# Shaping a minibinder for a bacterial SCP2 domain

A phenylalanine sits on one of the target's helices, with a valine, a leucine and two threonines as close neighbours and charged residues farther out. This is the site we study on a bacterial SCP2 domain-containing protein, approached by a helical minibinder of 91 residues. Every structure and binding outcome here is a computational estimate, and none has been measured.

Target sequence: MTYADMFSEVKGMLAGADVSDIQEHLAYQFNIIGEAEGIFYAEVKEGKLYIEPYEYFDRDVMFICTADTLFKLAKGKTDPVLAFTTGKLKVEGNIDKALKLGDLLARKRKG

Starting binder: SFKNMSKEEQKEYLKEKVEKALKNEAGKELFKAMIEMSDEEDLEALGEGFESAIENFKKLLSYLDSKDDEELDEKLNKLKEIFIKLRKENQ

Predicted starting complex, target first:
Amino acid sequence: MTYADMFSEVKGMLAGADVSDIQEHLAYQFNIIGEAEGIFYAEVKEGKLYIEPYEYFDRDVMFICTADTLFKLAKGKTDPVLAFTTGKLKVEGNIDKALKLGDLLARKRKG
Amino acid sequence: SFKNMSKEEQKEYLKEKVEKALKNEAGKELFKAMIEMSDEEDLEALGEGFESAIENFKKLLSYLDSKDDEELDEKLNKLKEIFIKLRKENQ
Repeated sequence: MTYADMFSEVKGMLAGADVSDIQEHLAYQFNIIGEAEGIFYAEVKEGKLYIEPYEYFDRDVMFICTADTLFKLAKGKTDPVLAFTTGKLKVEGNIDKALKLGDLLARKRKG
Repeated sequence: SFKNMSKEEQKEYLKEKVEKALKNEAGKELFKAMIEMSDEEDLEALGEGFESAIENFKKLLSYLDSKDDEELDEKLNKLKEIFIKLRKENQ
């Protein structure tokens, strides 16, 4: 799996989430290590979700994990607290905003 | 050994270790819920690195307890509900 394939798949899994009720600005950077390595950001701004294959310099949180861990998170096969607890997810930055990732991942998406 | 246990035996073994390692009841319940919902890969990681896992979880509890905005137990119960929902809604 290439980075481009990984990013396209993750964006397809997450982009449909309805975040229109979220007023807070959330900027998450994901640093993928190992296979398909690369970076992308997920941003909630003014009730809209943006997922782009770029660095977010003044991000709230940086998450570091493998692509496999990212896919498990997106599929609901794990959660950010379990992944952090087992060391599969590193978290740097605003922990309060990091914990909101679980809520975003729990939102229903149109496939 | 841990690897020779069934998945259900592994879960009960880990829950017992969590009960002994933590003092906060809501924290125990959150960690136990995570164990119950774990697949074989997560159970293996918890078994092989339990001391590191419990240390990471204690850091999270300490962070949440240091914030003077909401009771620790309420925060932990909300996290538990969110993660149960995540695993049910996205499976």

Each step makes several substitutions in the baseline, the best design so far. Target residues are always identified as such, and all others belong to the binder.

## Step 1

Would L46F + L60H + R87K be predicted to mature affinity?

Prediction: No, it erodes affinity sharply. L60 lies against the target's V81 and L99, whereas the more polar H60 reaches only target F84. K87 drops arginine's salt bridge to target D79. F46 touches more of the target, but the pose shifts and D42 loses its salt bridge to target K72.

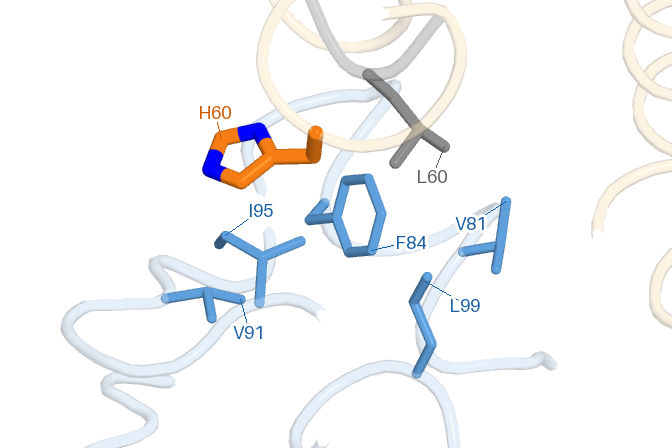
L60H near target V81, F84 and L99, with the old side chain gray, the new one orange and target residues blue. The close-ups each come from a single predicted structure, whose polar contacts are dashed; some don't hold up in repeat predictions, and the text doesn't count them.

## Step 2

Is F31L + A53W + F83M + L86F a stronger or weaker binder in the model?

Prediction: Much weaker. W53 adds a hydrogen bond to target T85, but L31 loses hold of that threonine, and M83 gives up target P80 and V81. F86 trades target G76 for T78 and G102. Both D39 and D42 part from target K72.

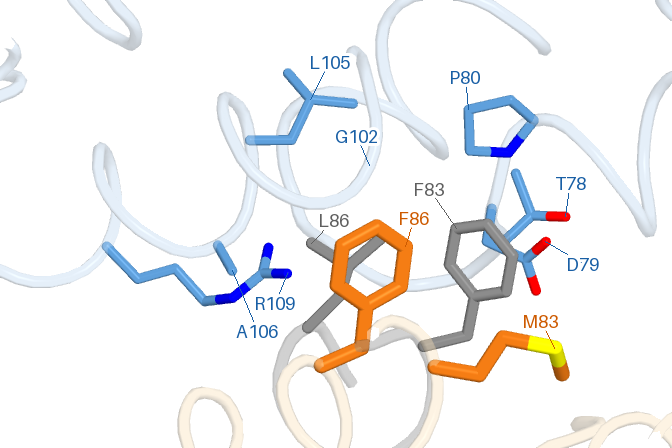
L86F and F83M beside target D79, P80, L105 and A106.

## Step 3

If we introduce K59Y + Y63Q + L86I, should we expect improvement?

Prediction: Yes, and this becomes the baseline. Y59, on helix 4, rests against target F84, where lysine made no lasting contact. I86, on helix 5, exchanges target D79 for G102 while keeping G76, L105 and A106. Q63 still touches target I95 but loses the hydrogen bond to D96. Added nonpolar packing plausibly outweighs that loss, though no single substitution can take the credit.

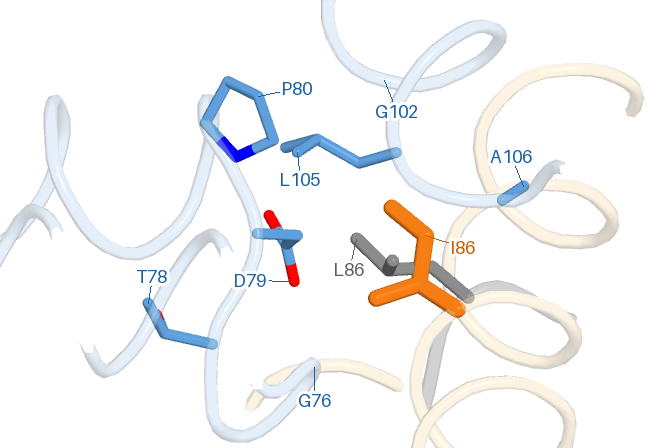
L86I among target G76, G102, L105 and A106.

## Step 4

Can E41D + A53R + F83Q be regarded as beneficial for predicted engagement?

Prediction: No, it is inconsequential, and the baseline stays. The shorter D41 keeps salt bridges to target K72 and K88 without crowding the like-charged target D68. R53 adds a hydrogen bond to the backbone of target T86, while Q83 retains only target D79. Gains and losses may cancel.

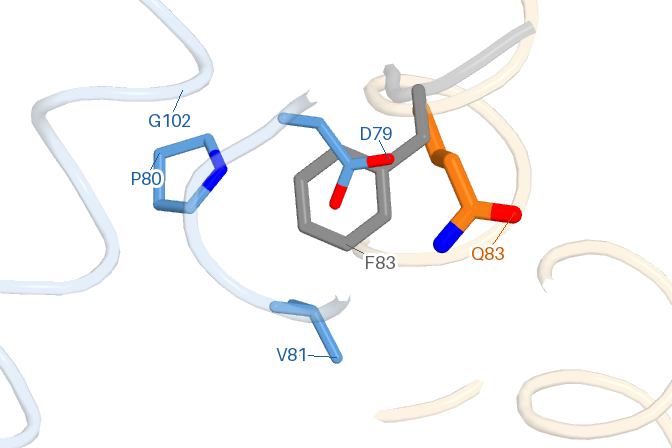
F83Q beside target D79, P80 and V81.

## Step 5

Is E41D + L60Q + L64A computed to be better, worse or the same?

Prediction: Far worse, with no reliable pose. Since E41D also appears in the neutral step 4, suspicion falls on the leucines. Both cover target L99, and L60 also meets target V81 and F84. Polar glutamine and small alanine would cover that greasy surface poorly.

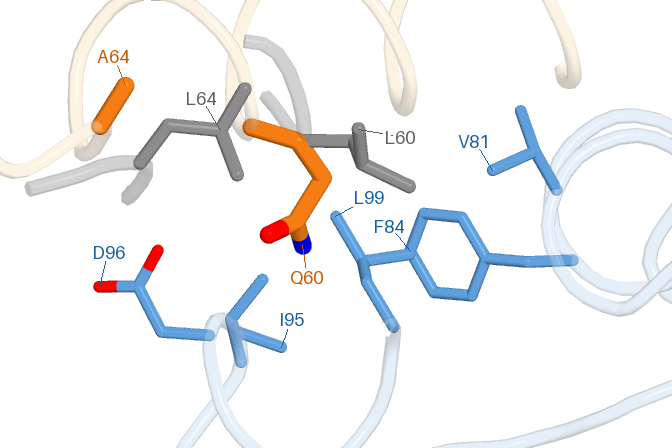
L60Q and L64A, laid onto the baseline pose, near target V81, F84 and L99.

## Step 6

Is A45F + F57T + Y59L + E89I expected to bind worse?

Prediction: Yes, much worse. Removing two rings from helix 4 leaves L59 only grazing target F84 and T57 out of touch with target V81. Bulky F45 meets target K88 instead of T86, and I89 merely brushes target K108, where glutamate packed. Thinner packing is a likely cause.

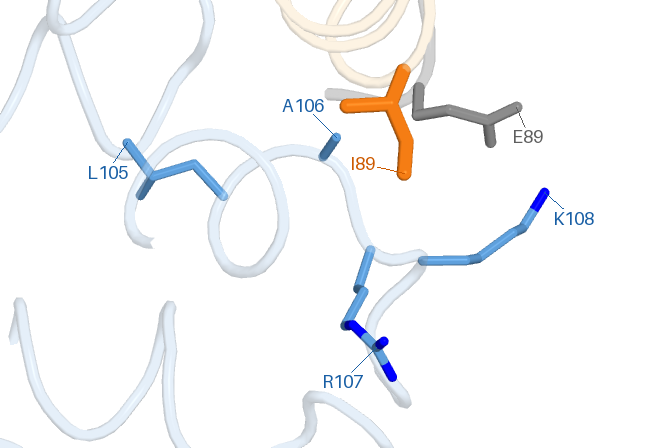
E89I beside target L105, A106, R107 and K108.

## Step 7

Would E41G + A53Q + D65S count as affinity maturation in the model?

Prediction: No, affinity falls steeply. Glycine cannot replace E41's salt bridges to target K72 and K88, and it may loosen helix 3. S65 escapes the like charge of target D96 but loses the backbone hydrogen bond to it. Q53's added contact with target T86 does not compensate.

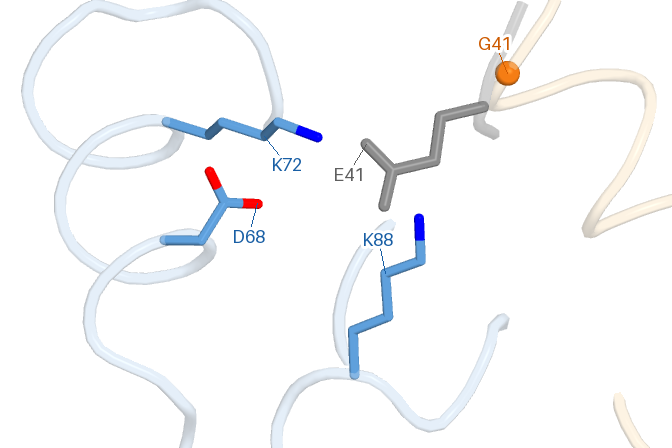
E41G near target D68, K72 and K88.

## Step 8

Is S38A + A53D + I86F predicted to be stronger or weaker?

Prediction: Weaker by a wide margin. F86 loses isoleucine's contact with target G102, and A38 loses a faint touch on target L82. D53 sets a charge against target T85 and T86 with no positive partner, probably at a cost in shedding water.

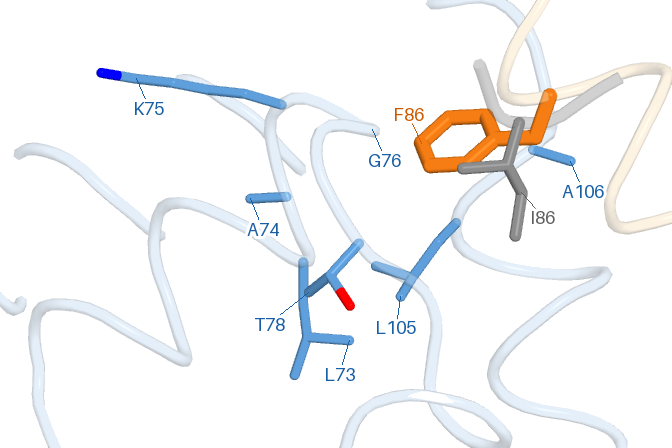
I86F beside target G76, L105 and A106.

## Step 9

With F31V + K85H + E89M, should we expect the binder to improve?

Prediction: No, expect a large decline. H85 gains a hydrogen bond to the backbone of target A106, and M89 moves there from target K108. But V31, like leucine before it, no longer reaches target T85, suggesting that this helix 2 position needs a large side chain.

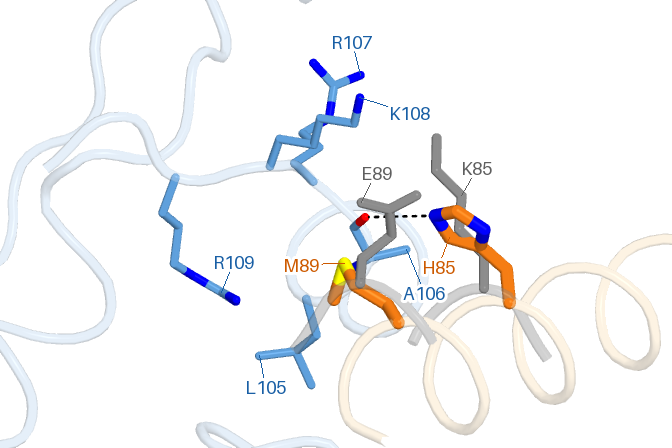
E89M and K85H near target A106 and K108.

## Step 10

Does the model find M34H + Q63L + L64H beneficial for engagement?

Prediction: No, it is strongly detrimental. H34 keeps methionine's partners, target V81 and L82, and adds a hydrogen bond to target D79. L63 still meets target I95. However, H64 only skims target L99, so polar rings on nonpolar surface may be the problem.

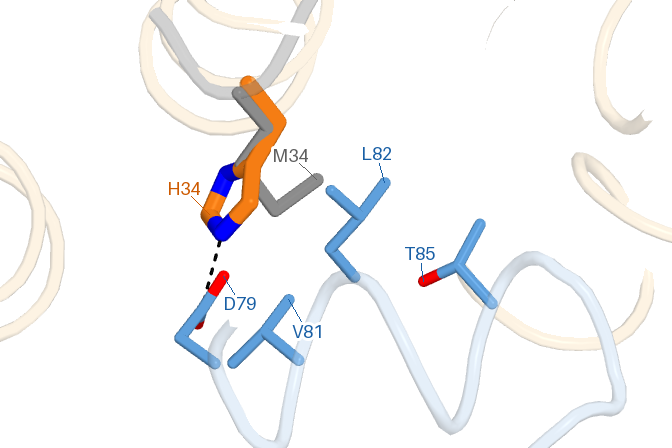
M34H beside target D79, V81 and L82.

## Step 11

Is D39F + N56D + I82Q + I86V better, worse or the same by computation?

Prediction: Worse. F39 swaps a salt bridge with target K72 for packing on target K77. D56 lacks the amide with which asparagine donates hydrogen bonds to the backbone of target F84 and T85. Q82 keeps target G102 and adds D103, but the shorter V86 hardly reaches target G76 and A106.

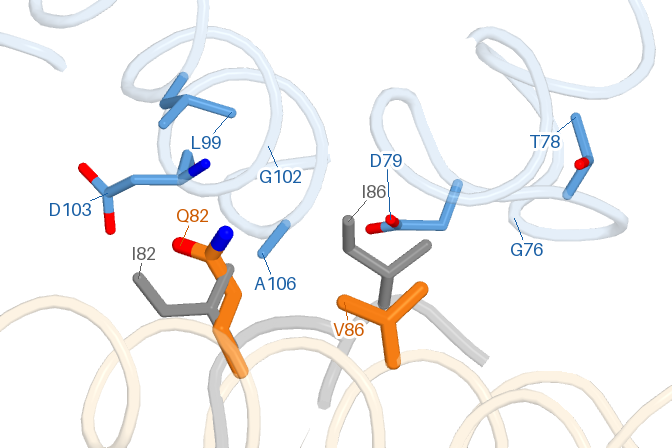
I86V and I82Q near target G76, G102, D103 and A106.

## Step 12

Is F31Y + Q63V + L64N + D65R predicted to bind worse?

Prediction: Yes, far worse. Y31 preserves the contact with target T85, but V63 leaves target I95, and N64 moves onto it from target L99. Arginine might seem a natural partner for target D96, yet R65 makes no stable contact and forfeits the backbone hydrogen bond.

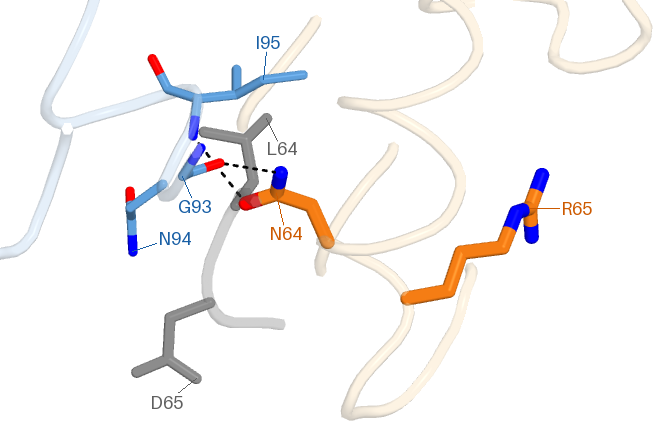
L64N and D65R near target G93, N94 and I95, with the old binder laid onto the new pose.

## Step 13

Would F57Y + L64R + N90M mature the computed affinity?

Prediction: No, it erodes it badly. Y57 still touches target V81, but R64 abandons target L99 for a glancing contact with D96. M90 lies against target K75, and its side chain cannot make asparagine's hydrogen bond to the backbone of target L105. Uncovering target L99 again looks costly.

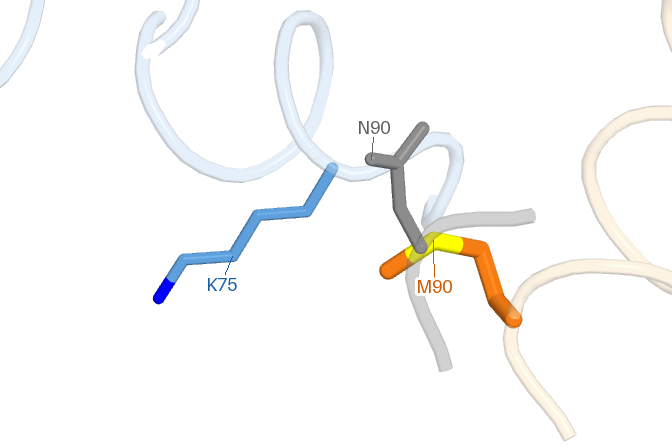
N90M near target K75, with the old binder laid onto the new pose.

## Step 14

Is F31H + E41Y + L64A + K75H modelled as stronger or weaker?

Prediction: Far weaker, and no trustworthy pose emerges. In the baseline, E41 pairs with target K72 and K88, and binder K75 pairs with target D96. Both charges go, along with the nonpolar side chains facing target T85 and L99, so we cannot apportion blame.

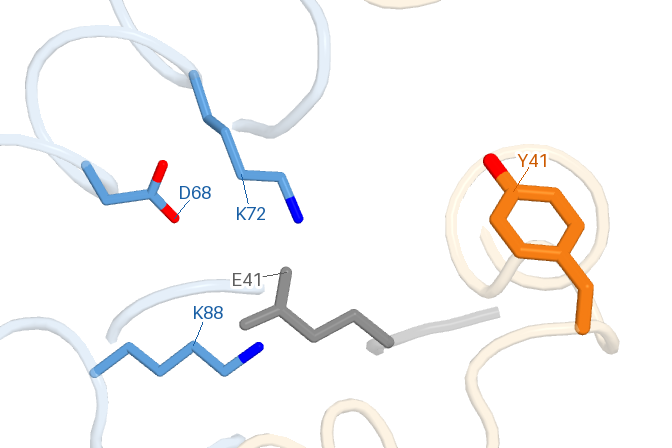
E41Y, laid onto the baseline pose, near target D68, K72 and K88.

## Step 15

If we introduce E40D + K80I + F83M + E89Q, should we expect improvement?

Prediction: Yes, and all four carry forward in a new baseline. Positions 40 and 80 have no lasting target contact before or after. Q89 stays on target K108, and M83 keeps target D79 while releasing P80 and V81. Binder L79 now reaches target V81, though F57 and L60 draw away from it. The contacts do not clearly explain the gain.

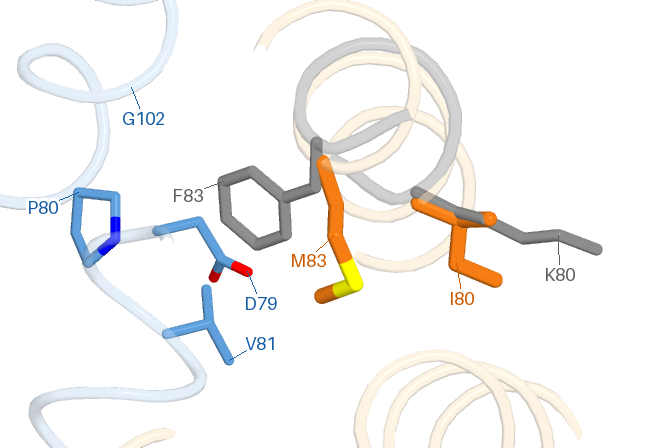
F83M and K80I, with target D79, P80, V81 and G102.

## Step 16

Can L30H + M34Q + I86L be expected to benefit engagement?

Prediction: No, it is very detrimental. H30, like leucine, only brushes target V81. Q34 hydrogen-bonds to target T85 but puts a polar group against target V81 and L82. Restoring leucine at 86 loses target G102, hinting that isoleucine's shape fits better here.

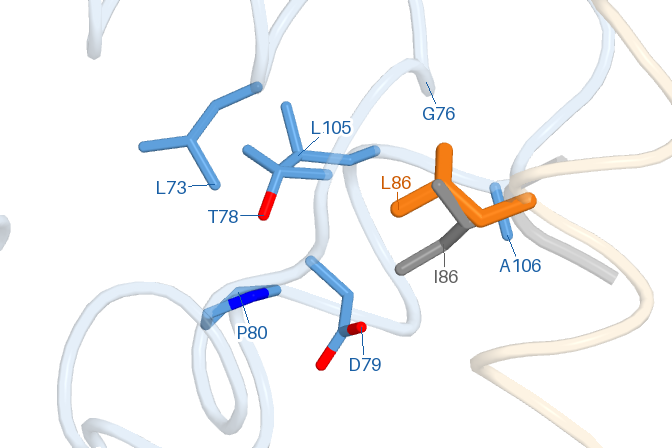
I86L among target G76, D79, L105 and A106.

## Step 17

Is E41L + L46K + D65E predicted to be better, worse or the same?

Prediction: Much worse. All three positions lose their partners: target K72 and K88 for L41, target T86 for K46, and target D96 for E65. D39 and D42 also release target K72. Helix 3 probably suffers from losing an acid and gaining a base so near the target's lysines.

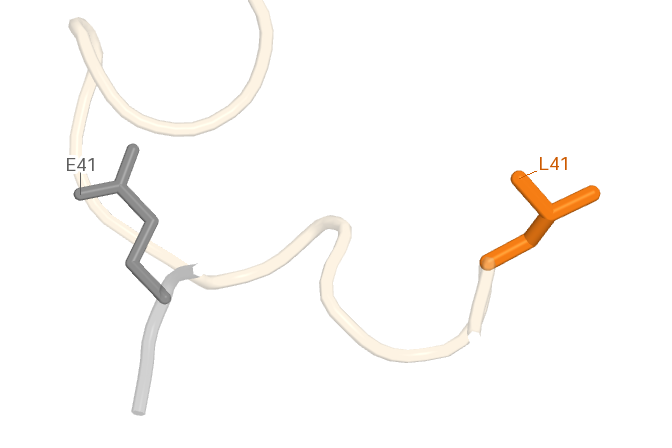
E41L, with the old binder laid onto the new pose and no target residue close enough to draw.

## Step 18

Is F57R + L60W + D65A + R87N expected to bind worse?

Prediction: Yes, far worse, with no dependable pose. Tryptophan may overfill L60's place between target F84 and L99, while R57 brings charge near target V81. N87 cannot form arginine's salt bridge to target D79, and A65 alters the loop beside target D96.

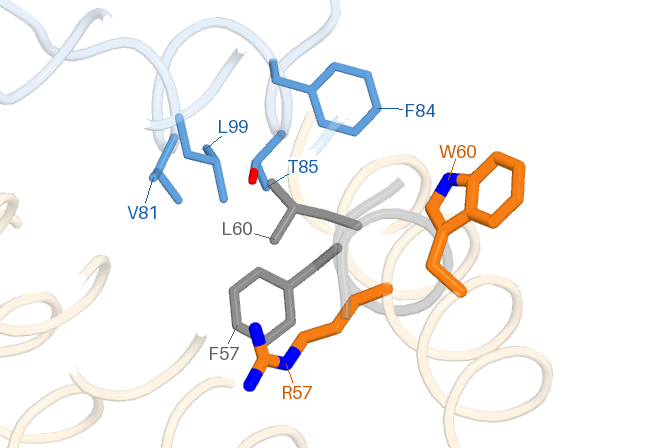
L60W and F57R, laid onto the baseline pose, near target V81, F84, T85 and L99.

## Step 19

Would L64K + L79F + I82Q raise the predicted affinity?

Prediction: No, it drops heavily. K64 keeps target L99 and even gains a salt bridge to target D96. But F79 loses target V81, and both Q82 and I86 come off target G102. Poorer seating of helix 5 may outweigh the new charge pair.

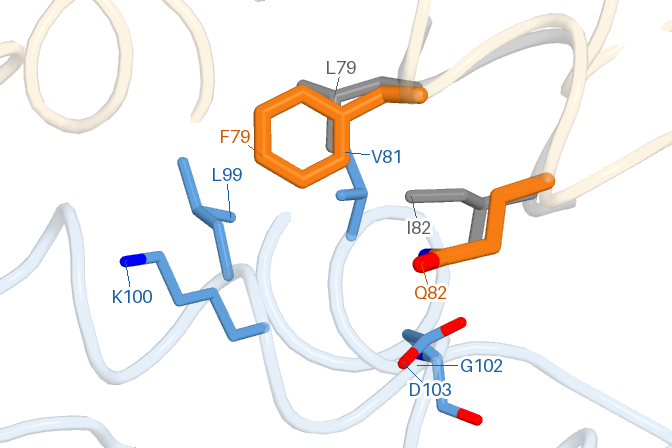
I82Q and L79F near target V81, L99, G102 and D103.

## What this target wants

The best design comes from step 15 and carries E40D + K59Y + Y63Q + K80I + F83M + L86I + E89Q. It is predicted to bind far better than the start, with a confidently modelled interface.

Final binder: SFKNMSKEEQKEYLKEKVEKALKNEAGKELFKAMIEMSDDEDLEALGEGFESAIENFKYLLSQLDSKDDEELDEKLNKLIEIMIKIRKQNQ

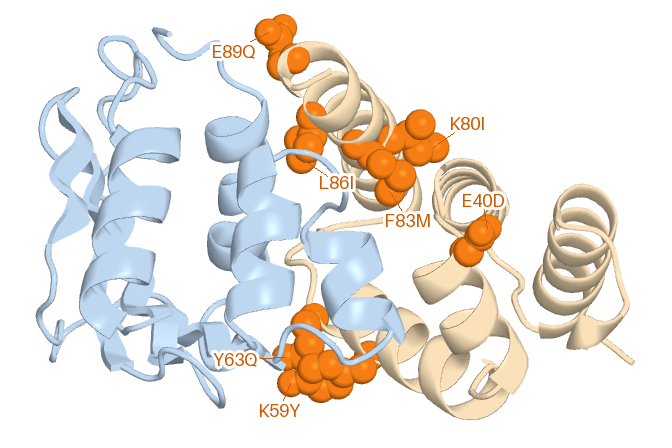
The final complex, with the target pale blue, the binder pale orange and side chains that differ from the start as orange spheres.

Because substitutions come in groups, each lesson is an inference. The predictions favor a nonpolar centre: L60, L64 and L79 over target L99, Y59 against target F84, M34 on target V81 and L82, and F31 and L46 against target T85 and T86. On helix 5 they favor isoleucine at 82 and 86, where the target's G102 and G76 allow close approach. Position 83 is more forgiving.

Around that centre, they favor N56's amide against the target backbone, D65 in the loop by target D96, and complementary charges: R87 for target D79, binder K75 for target D96, and acids at 39, 41 and 42 for target K72 and K88. The bridge from D42 to target K72 disappears in every losing variant with a usable pose, even when the substitutions are distant, so it may be a sign of how well the whole binder sits.

The predictions argue against removing those acids, putting polar or differently sized residues at 60 and 64, shrinking F31, or trading close nonpolar packing for one more hydrogen bond or salt bridge.